# Design review: a nanobody against the DUF4431 domain-containing protein of Xanthomonas

The most distinctive residue of this site is a leucine in a target strand: the nanobody's third loop (CDR3) pairs with it backbone to backbone and also packs on it. The target is a DUF4431 domain-containing protein from Xanthomonas. No laboratory measurements stand behind this review; structures and binding effects alike are computed predictions.

Target sequence: MLLILCVAIAAPACAQSYRYGAPEVTLQGMLISATGQTPDGAEVTYPALKLIAPLTVEATDGKEDFEPSATGITLLQLSLDATTMRAFKQLKGRQARVSGTLFHSDNGHHYTDVLLSVTSVSDKN

Starting nanobody: DVQLQESGGGSVQAGGSLTLSCTASGLTSGDNSMGWYRQAPGKERELIATISYDGRTKYKDSVQGRFIITRDNTGDNTKSTVTLQMNRLKPEDTAVYYCNTIFGPYGFQTWGQGTRVTVSS

This is the structural model for those sequences.
Amino acid sequence: MLLILCVAIAAPACAQSYRYGAPEVTLQGMLISATGQTPDGAEVTYPALKLIAPLTVEATDGKEDFEPSATGITLLQLSLDATTMRAFKQLKGRQARVSGTLFHSDNGHHYTDVLLSVTSVSDKN
Amino acid sequence: DVQLQESGGGSVQAGGSLTLSCTASGLTSGDNSMGWYRQAPGKERELIATISYDGRTKYKDSVQGRFIITRDNTGDNTKSTVTLQMNRLKPEDTAVYYCNTIFGPYGFQTWGQGTRVTVSS
Repeated sequence: MLLILCVAIAAPACAQSYRYGAPEVTLQGMLISATGQTPDGAEVTYPALKLIAPLTVEATDGKEDFEPSATGITLLQLSLDATTMRAFKQLKGRQARVSGTLFHSDNGHHYTDVLLSVTSVSDKN
Repeated sequence: DVQLQESGGGSVQAGGSLTLSCTASGLTSGDNSMGWYRQAPGKERELIATISYDGRTKYKDSVQGRFIITRDNTGDNTKSTVTLQMNRLKPEDTAVYYCNTIFGPYGFQTWGQGTRVTVSS
């Protein structure tokens, strides 16, 4: 039996769980433009991170209606400002590290169940 | 362009209260969310409270029950003002507080410049 040791040298290792609004996380994946629909049916594209590995976000105690458990998350819509949008455009189609805060969708312009409010985008290399 | 103007902040002794205010202008729709983040010296920026356009609130556990976020929107959806009432302040609440809004059909965001809050013991 392989014992997976989660050592503090790197990110938490294995079946990692996240929390909404937790201190800033860094996630890795490919920067892409993804497609969604507005509430009135119009097609839009939005900046997204396609994750290397699925993540799980735990429900928030006392707020499960708004921040439910989310499992198997492989795509996160990114909320970018002008600076991080420029980095996104420059790195689109490539692997990147993206840091920010996880939050749950709460309106029809949130096209994934879990989103990232981005503070930085950097090249994986 | 959406612009944020923050006000409030300052120094207070532990147990005291402060109110922060942030006005977002240049909005074009009414489905934006607003929130407050903070960054203490040597720490990463953290989300502490959010409020949706329709008034749904979320709080970080460490401020739940002490901080109250409210908002007031203009009827034409071009401005929103959010306030953060901070009660029973503790020294660990010392940080620069940043207003944030997420808006538009692409989930674009913008940040305020930050306002300092210092809580002395």

Numbering runs sequentially along each chain. That leucine is Leu80 of the target. Binder Gln109 pairs with it, while binder Phe108 covers it along with target Ala82 and Met85. Binder Ile102 sits on target Phe103. At the other side of the site, CDR2 faces target Phe66 and the charged residues around it, and CDR1 reaches target Asn107 and His109. The starting nanobody is the first template.

1. This mutant combines tyrosine 106 to asparagine, phenylalanine 108 to tyrosine and glutamine 109 to methionine, all in CDR3. In the template, Tyr106 packs on target Thr45, Phe108 on Leu80, Asp81, Ala82 and Met85, and Gln109 hydrogen-bonds to Ser79, Leu80, Ser117 and Val118. Status of the triple substitution: predicted affinity diminished versus the template, which stays. The model finds no trustworthy placement, so new contacts cannot be read. One possible reason is that Tyr108 brings a polar hydroxyl to a largely greasy patch, but the substitutions cannot be separated.

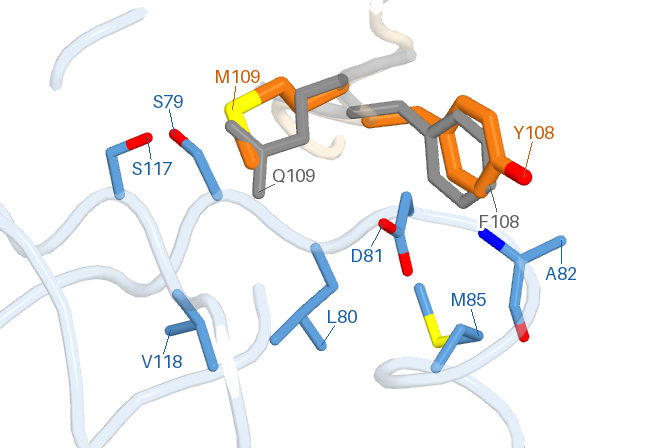
Glutamine 109 to methionine and phenylalanine 108 to tyrosine, old side chains gray and new ones orange, near target Ser79, Leu80, Asp81 and Met85 in blue. Dashes in these pictures mark polar contacts in a single prediction; only those that persist from model to model count as bonds in the text.

2. The substitution is glycine 104 to serine, in CDR3, where the glycine only grazes target His109. Flag on glycine 104 to serine: possible loss of predicted affinity, and the template is kept. The mutant's pose is too uncertain to show what Ser104 touches. Serine is bulkier and less flexible than glycine, which may disturb the loop, though the contacts do not prove it.

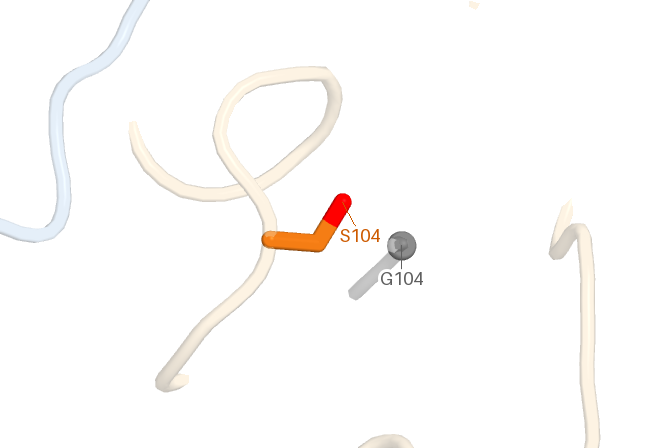
Glycine 104 to serine, laid onto the earlier pose, with no target residue close enough to draw.

3. Two substitutions come together: aspartate 54 to arginine in CDR2 and isoleucine 102 to proline in CDR3. Asp54 has no lasting target contact; Ile102 packs on target Ser79 and Phe103. Evaluated as a pair, they give a binder predicted to bind more weakly than the template, which remains in place. The modelled complex is not reliable enough to list new contacts. Proline is rigid and may suit the loop poorly, but Arg54 could also contribute.

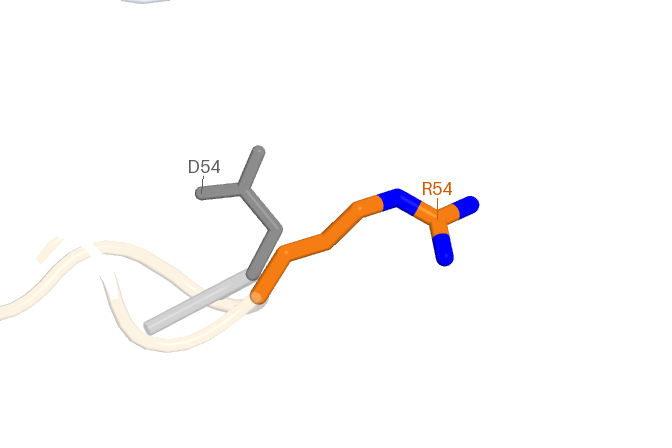
Aspartate 54 to arginine, laid onto the earlier pose, with no target residue close enough to draw.

4. A single substitution, phenylalanine 108 to alanine, tests the CDR3 side chain that packs on target Leu80, Asp81, Ala82 and Met85. Versus the template, phenylalanine 108 to alanine is predicted to bind worse, so the template does not change. No dependable pose emerges. Alanine is far smaller and probably leaves much of this hydrophobic surface uncovered.

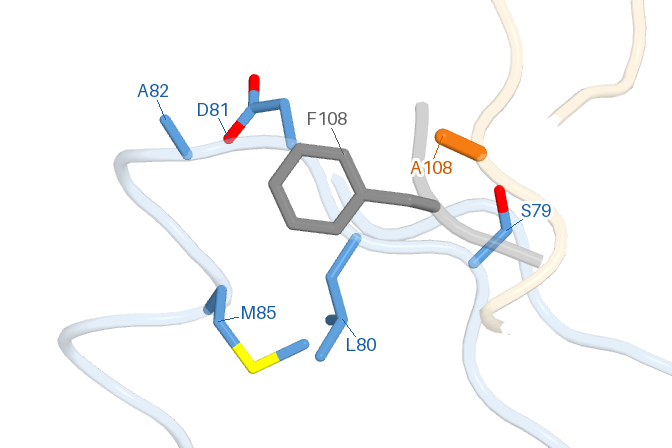
Phenylalanine 108 to alanine near target Leu80, Asp81, Ala82 and Met85.

5. This mutant joins aspartate 31 to serine in CDR1, tyrosine 59 to glutamate in CDR2 and glutamine 109 to methionine in CDR3. Asp31 holds target Asn107 through its backbone and His109 through its side chain; Tyr59 lightly brushes target Lys63; Gln109 makes the hydrogen bonds described above. The call on the triple is worse, by prediction, and the template stands. Again the placement is unclear. Methionine cannot replace glutamine's side-chain hydrogen bonds, which may matter here, but no substitution is isolated.

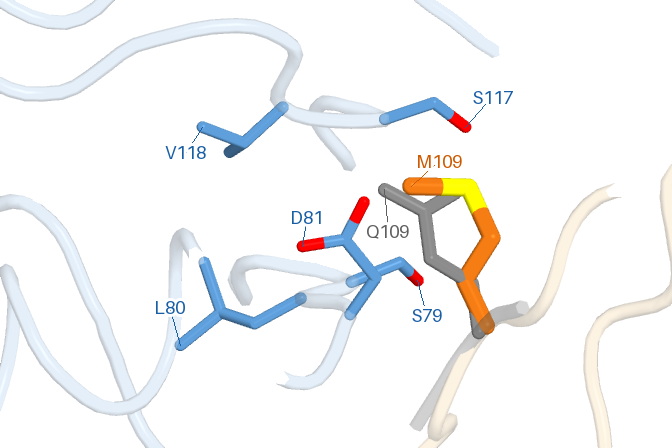
Glutamine 109 to methionine near target Ser79, Leu80, Asp81, Ser117 and Val118.

6. The substitution is glycine 107 to alanine, in CDR3, where the glycine's backbone hydrogen-bonds to target Ser79. For this variant, predicted target affinity versus the template is far higher, and it becomes the new template. Ala107 keeps the backbone bond to Ser79. Elsewhere, binder Tyr37 gains a hydrogen bond to target Thr101, and binder Arg56 a salt bridge with target Asp106. Alanine is less flexible than glycine, so it may steady the loop in its binding shape.

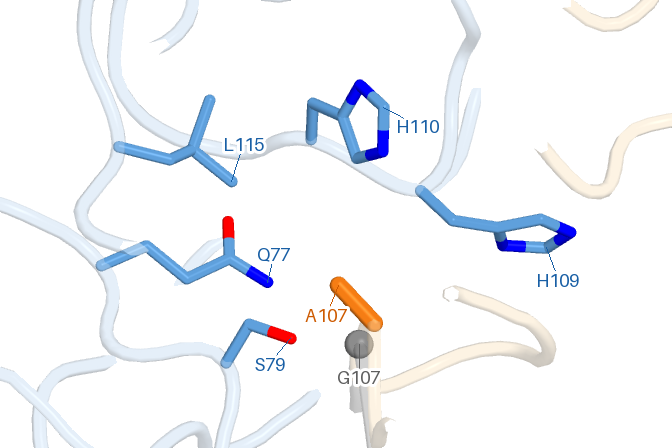
Glycine 107 to alanine near target Gln77, Ser79, His109, His110 and Leu115.

7. Threonine 57 to isoleucine changes a CDR2 residue whose backbone hydrogen-bonds to target Lys63. Status of threonine 57 to isoleucine: predicted affinity about the same as the template's, so it is not carried forward. Ile57 keeps the backbone bond, which does not depend on the side chain. Small exchanges occur elsewhere: Tyr37 now packs on target Thr101 instead of hydrogen-bonding to it.

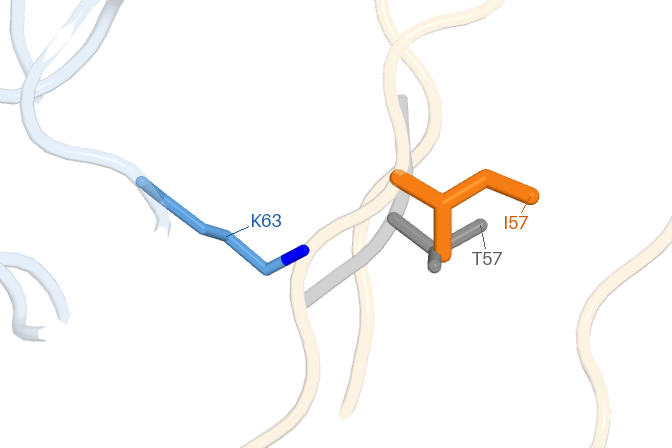
Threonine 57 to isoleucine near target Lys63.

8. Aspartate 31 to glycine, tyrosine 53 to tryptophan and arginine 56 to glutamine are made together. Asp31 contacts target Asn107, Tyr53 has no lasting contact, and Arg56 packs on target Phe66 while forming a salt bridge with Asp106. Flag on this triple: a possible large loss of predicted affinity; the template is retained. Gly31 and Trp53 hold nothing on the target, and Gln56 still packs on Phe66 but, being uncharged, cannot keep the salt bridge. That may contribute, though the blame cannot be divided.

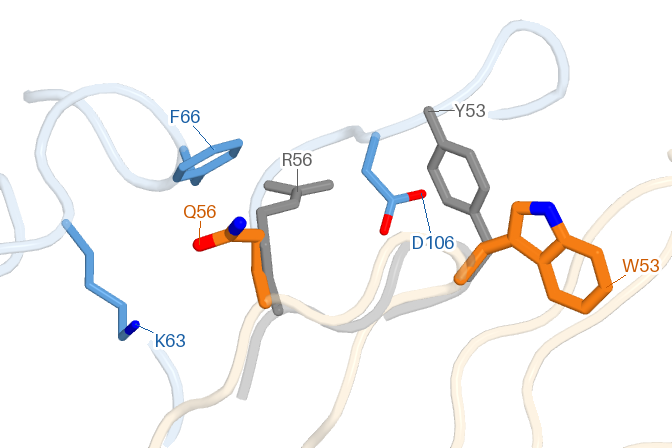
Arginine 56 to glutamine and tyrosine 53 to tryptophan near target Lys63, Phe66 and Asp106.

9. Here arginine 56 to glutamate stands alone, at the CDR2 position that packs on target Phe66 and pairs with Asp106. Evaluated singly, it gives a binder predicted to bind far more weakly than the template, which is unchanged. Glu56 has no steady target contact, and the binder shifts on the surface. A negative side chain facing negative Asp106 is likely to be repelled.

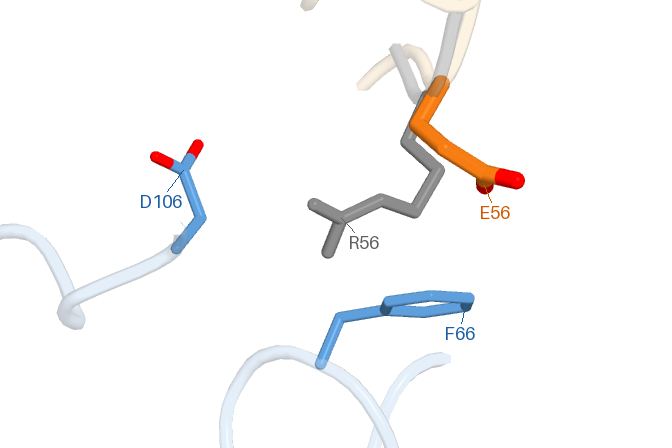
Arginine 56 to glutamate near target Phe66 and Asp106.

10. This mutant pairs tyrosine 53 to glycine with isoleucine 102 to proline. Tyr53 makes no steady target contact; Ile102 packs on target Ser79 and Phe103. Versus the template, the pair is predicted to bind far worse, and the template stays. The binder settles in a different pose, where Pro102 hydrogen-bonds through its backbone to target Lys63 and Gly53 touches nothing. Loss of the greasy Ile102 contact may be part of the cause, but Gly53 is not excluded.

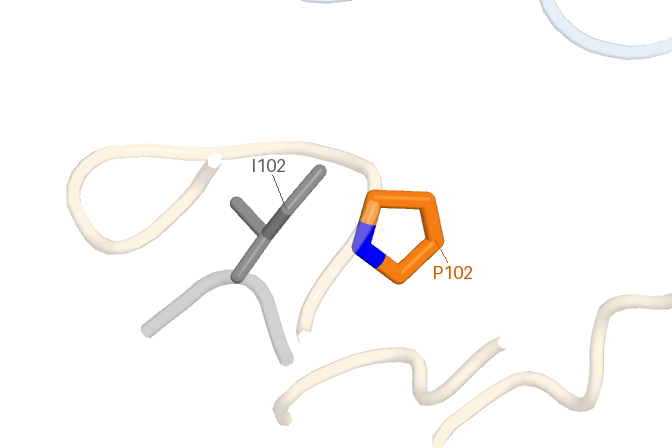
Isoleucine 102 to proline, with the old binder laid onto the new pose and no target residue close enough to draw.

11. Serine 52 to leucine in CDR2 joins tyrosine 106 to leucine in CDR3. Ser52 just reaches target Asp106; Tyr106 packs on target Val44, Thr45 and Tyr46, and its backbone bonds to Gln77. The call on the pair is better, by prediction, and it becomes the new template. Leu52 now packs on Phe66 and Asp106, while Leu106 keeps Tyr46 and the backbone bond. Arg56 loses its salt bridge with Asp106, yet the prediction still improves. Added hydrophobic contact at Phe66 is a plausible reason, though the two substitutions are not separated.

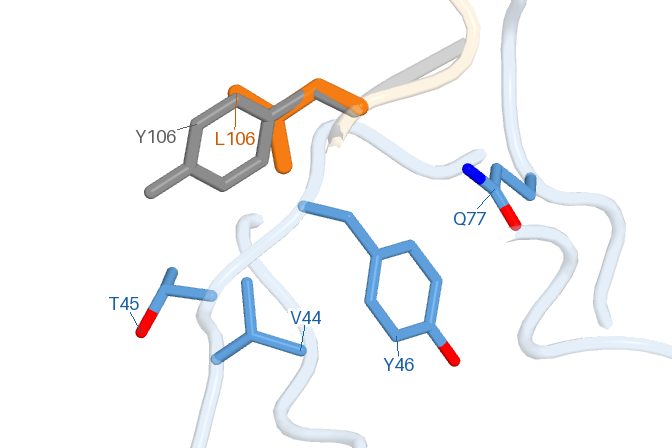
Tyrosine 106 to leucine near target Val44, Thr45, Tyr46 and Gln77.

12. Leucine 106 to tyrosine and alanine 107 to glycine restore two starting residues. Leu106 packs on target Tyr46 and bonds to Gln77 through its backbone; Ala107 does likewise to Ser79. For this variant, predicted target affinity versus the template is lower, so the template holds. Both backbone bonds survive, but Tyr106 packs on Val44 instead of Tyr46, and Gly104's backbone bond to target His109 disappears. The returned flexibility of Gly107 may contribute; the pair leaves this open.

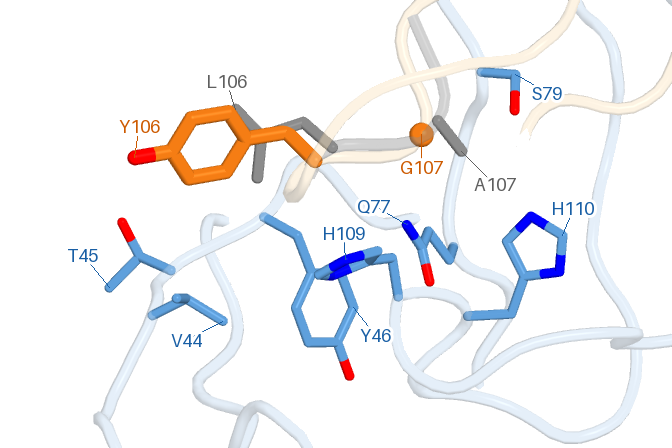
Leucine 106 to tyrosine and alanine 107 to glycine near target Val44, Tyr46, Gln77 and Ser79.

13. Aspartate 31 to proline is combined with glutamine 109 to serine. Asp31 bonds to target Asn107 and His109; Gln109 bonds to Ser79, Leu80, Ser117 and Val118. Status of the pair: predicted affinity roughly retained, with no change of template. Pro31 packs on Asn107 and His109, and Ser109 keeps only the backbone pairing with Leu80. That surviving pairing may help explain the tolerance.

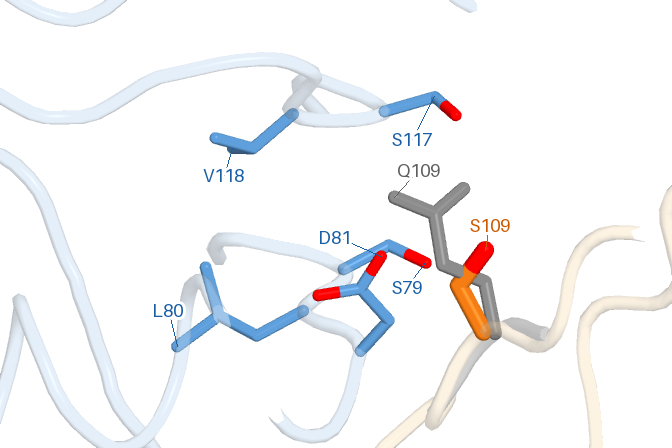
Glutamine 109 to serine near target Ser79, Leu80, Asp81, Ser117 and Val118.

14. Three substitutions arrive together: threonine 57 to isoleucine, lysine 58 to asparagine and leucine 106 to isoleucine. Thr57 bonds to target Lys63 through its backbone, Lys58 forms a salt bridge with Glu67, and Leu106 packs on Tyr46. Flag on the triple: possible gain in predicted affinity, and it becomes the new template. Asn58 now hydrogen-bonds to Lys63 and packs on Phe66, Ile106 reaches both Val44 and Tyr46, and Ile57 merely skims Phe66. Removing a positive charge near Lys63 may help, but no single substitution earns the credit.

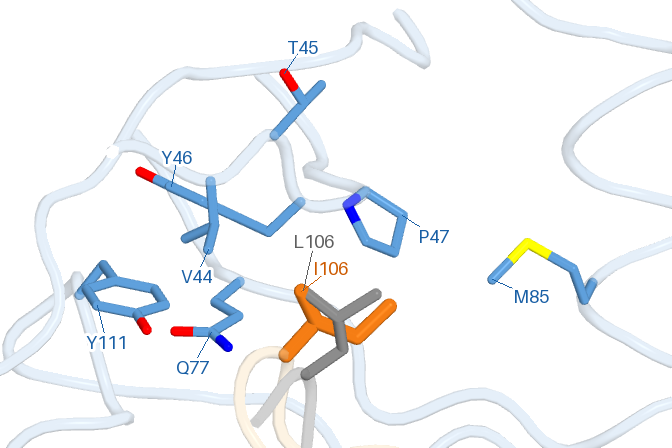
Leucine 106 to isoleucine near target Val44, Thr45, Tyr46, Pro47 and Gln77.

15. Asparagine 100 to glycine alters a CDR3 residue that scarcely meets target Ser117. Evaluated alone, it gives a binder predicted to bind far more weakly than the template, which stays. No firm pose is available. The slight original contact does not explain so large a drop; glycine's added flexibility may loosen the loop.

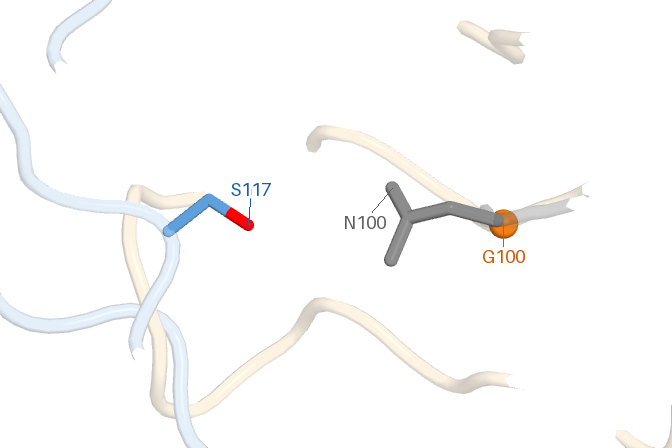
Asparagine 100 to glycine, laid onto the earlier pose, near target Ser117.

16. At the same position, asparagine 100 to lysine again replaces a side chain with little hold on target Ser117. Versus the template, asparagine 100 to lysine is predicted to bind worse, and the template is kept. Lys100 does hydrogen-bond to Ser117, but Ile106 loses Val44 and binder Trp111 loses Asp81. The longer, charged side chain may disturb its surroundings more than its new bond repays.

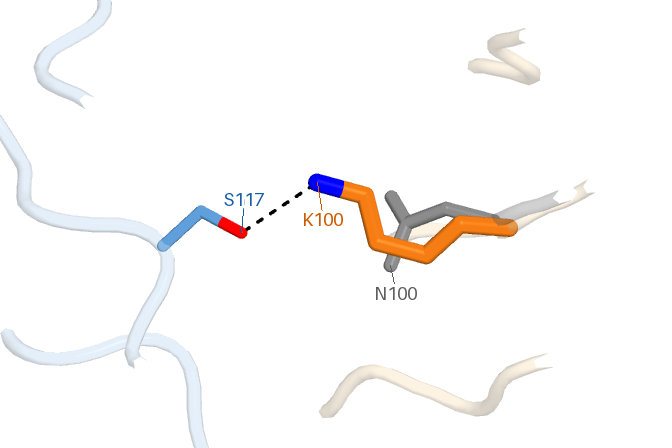
Asparagine 100 to lysine near target Ser117.

17. Tyrosine 53 to histidine and tyrosine 59 to glutamine are both in CDR2. Tyr53 packs on target Asn107; Tyr59 bonds to Lys63 through its backbone. The call on the pair is no clear difference, by prediction, so the template remains. His53 loses its contact, whereas Gln59 keeps the backbone bond, which may be why the change at 59 is tolerated.

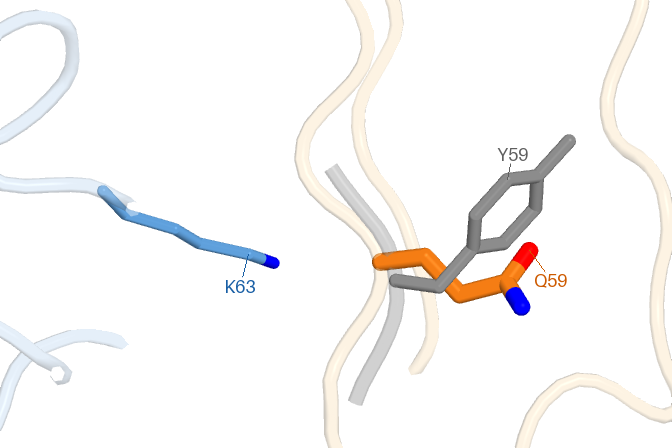
Tyrosine 59 to glutamine near target Lys63.

The overall best is therefore the mutant from paragraph 14, predicted to bind far more strongly than the starting nanobody. It carries Leu52, Ile57, Asn58, Ile106 and Ala107.

Final nanobody: DVQLQESGGGSVQAGGSLTLSCTASGLTSGDNSMGWYRQAPGKERELIATILYDGRINYKDSVQGRFIITRDNTGDNTKSTVTLQMNRLKPEDTAVYYCNTIFGPIAFQTWGQGTRVTVSS

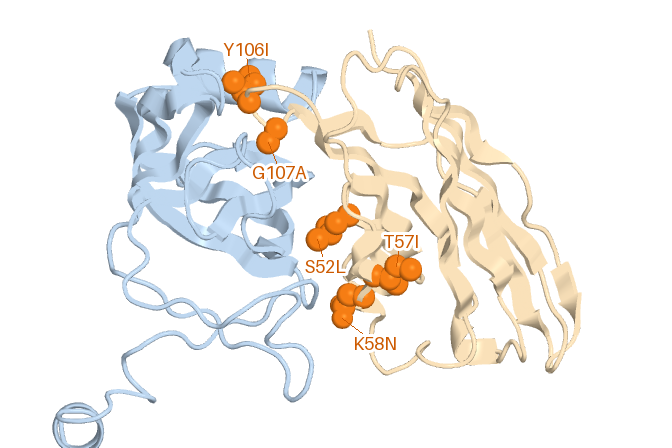
The whole final complex, target pale blue and binder pale orange, with side chains that differ from the start as orange spheres.

What this target wants, as far as the predictions favor it, is a greasy CDR3 held along its strands. Position 108 needs a large aromatic such as phenylalanine over Leu80 and Met85; alanine is disfavored. Position 102 seems to want isoleucine against Phe103, and both mutants with proline there fall, though each carries another change. Position 106 appears to suit leucine or isoleucine near Tyr46, and position 107 favors alanine over glycine. Position 109 should keep its backbone pairing with Leu80: serine is tolerated alongside Pro31, while methionine appears only in weaker combinations.

In CDR2, leucine 52 and asparagine 58 look useful around Phe66 and Lys63, though neither is tested alone. Position 56 should avoid a negative charge near Asp106; arginine is the safer choice even where its salt bridge is absent. Finally, leave glycine 104 and asparagine 100 alone: their direct contacts are slight, yet every substitution tried there is predicted to weaken binding.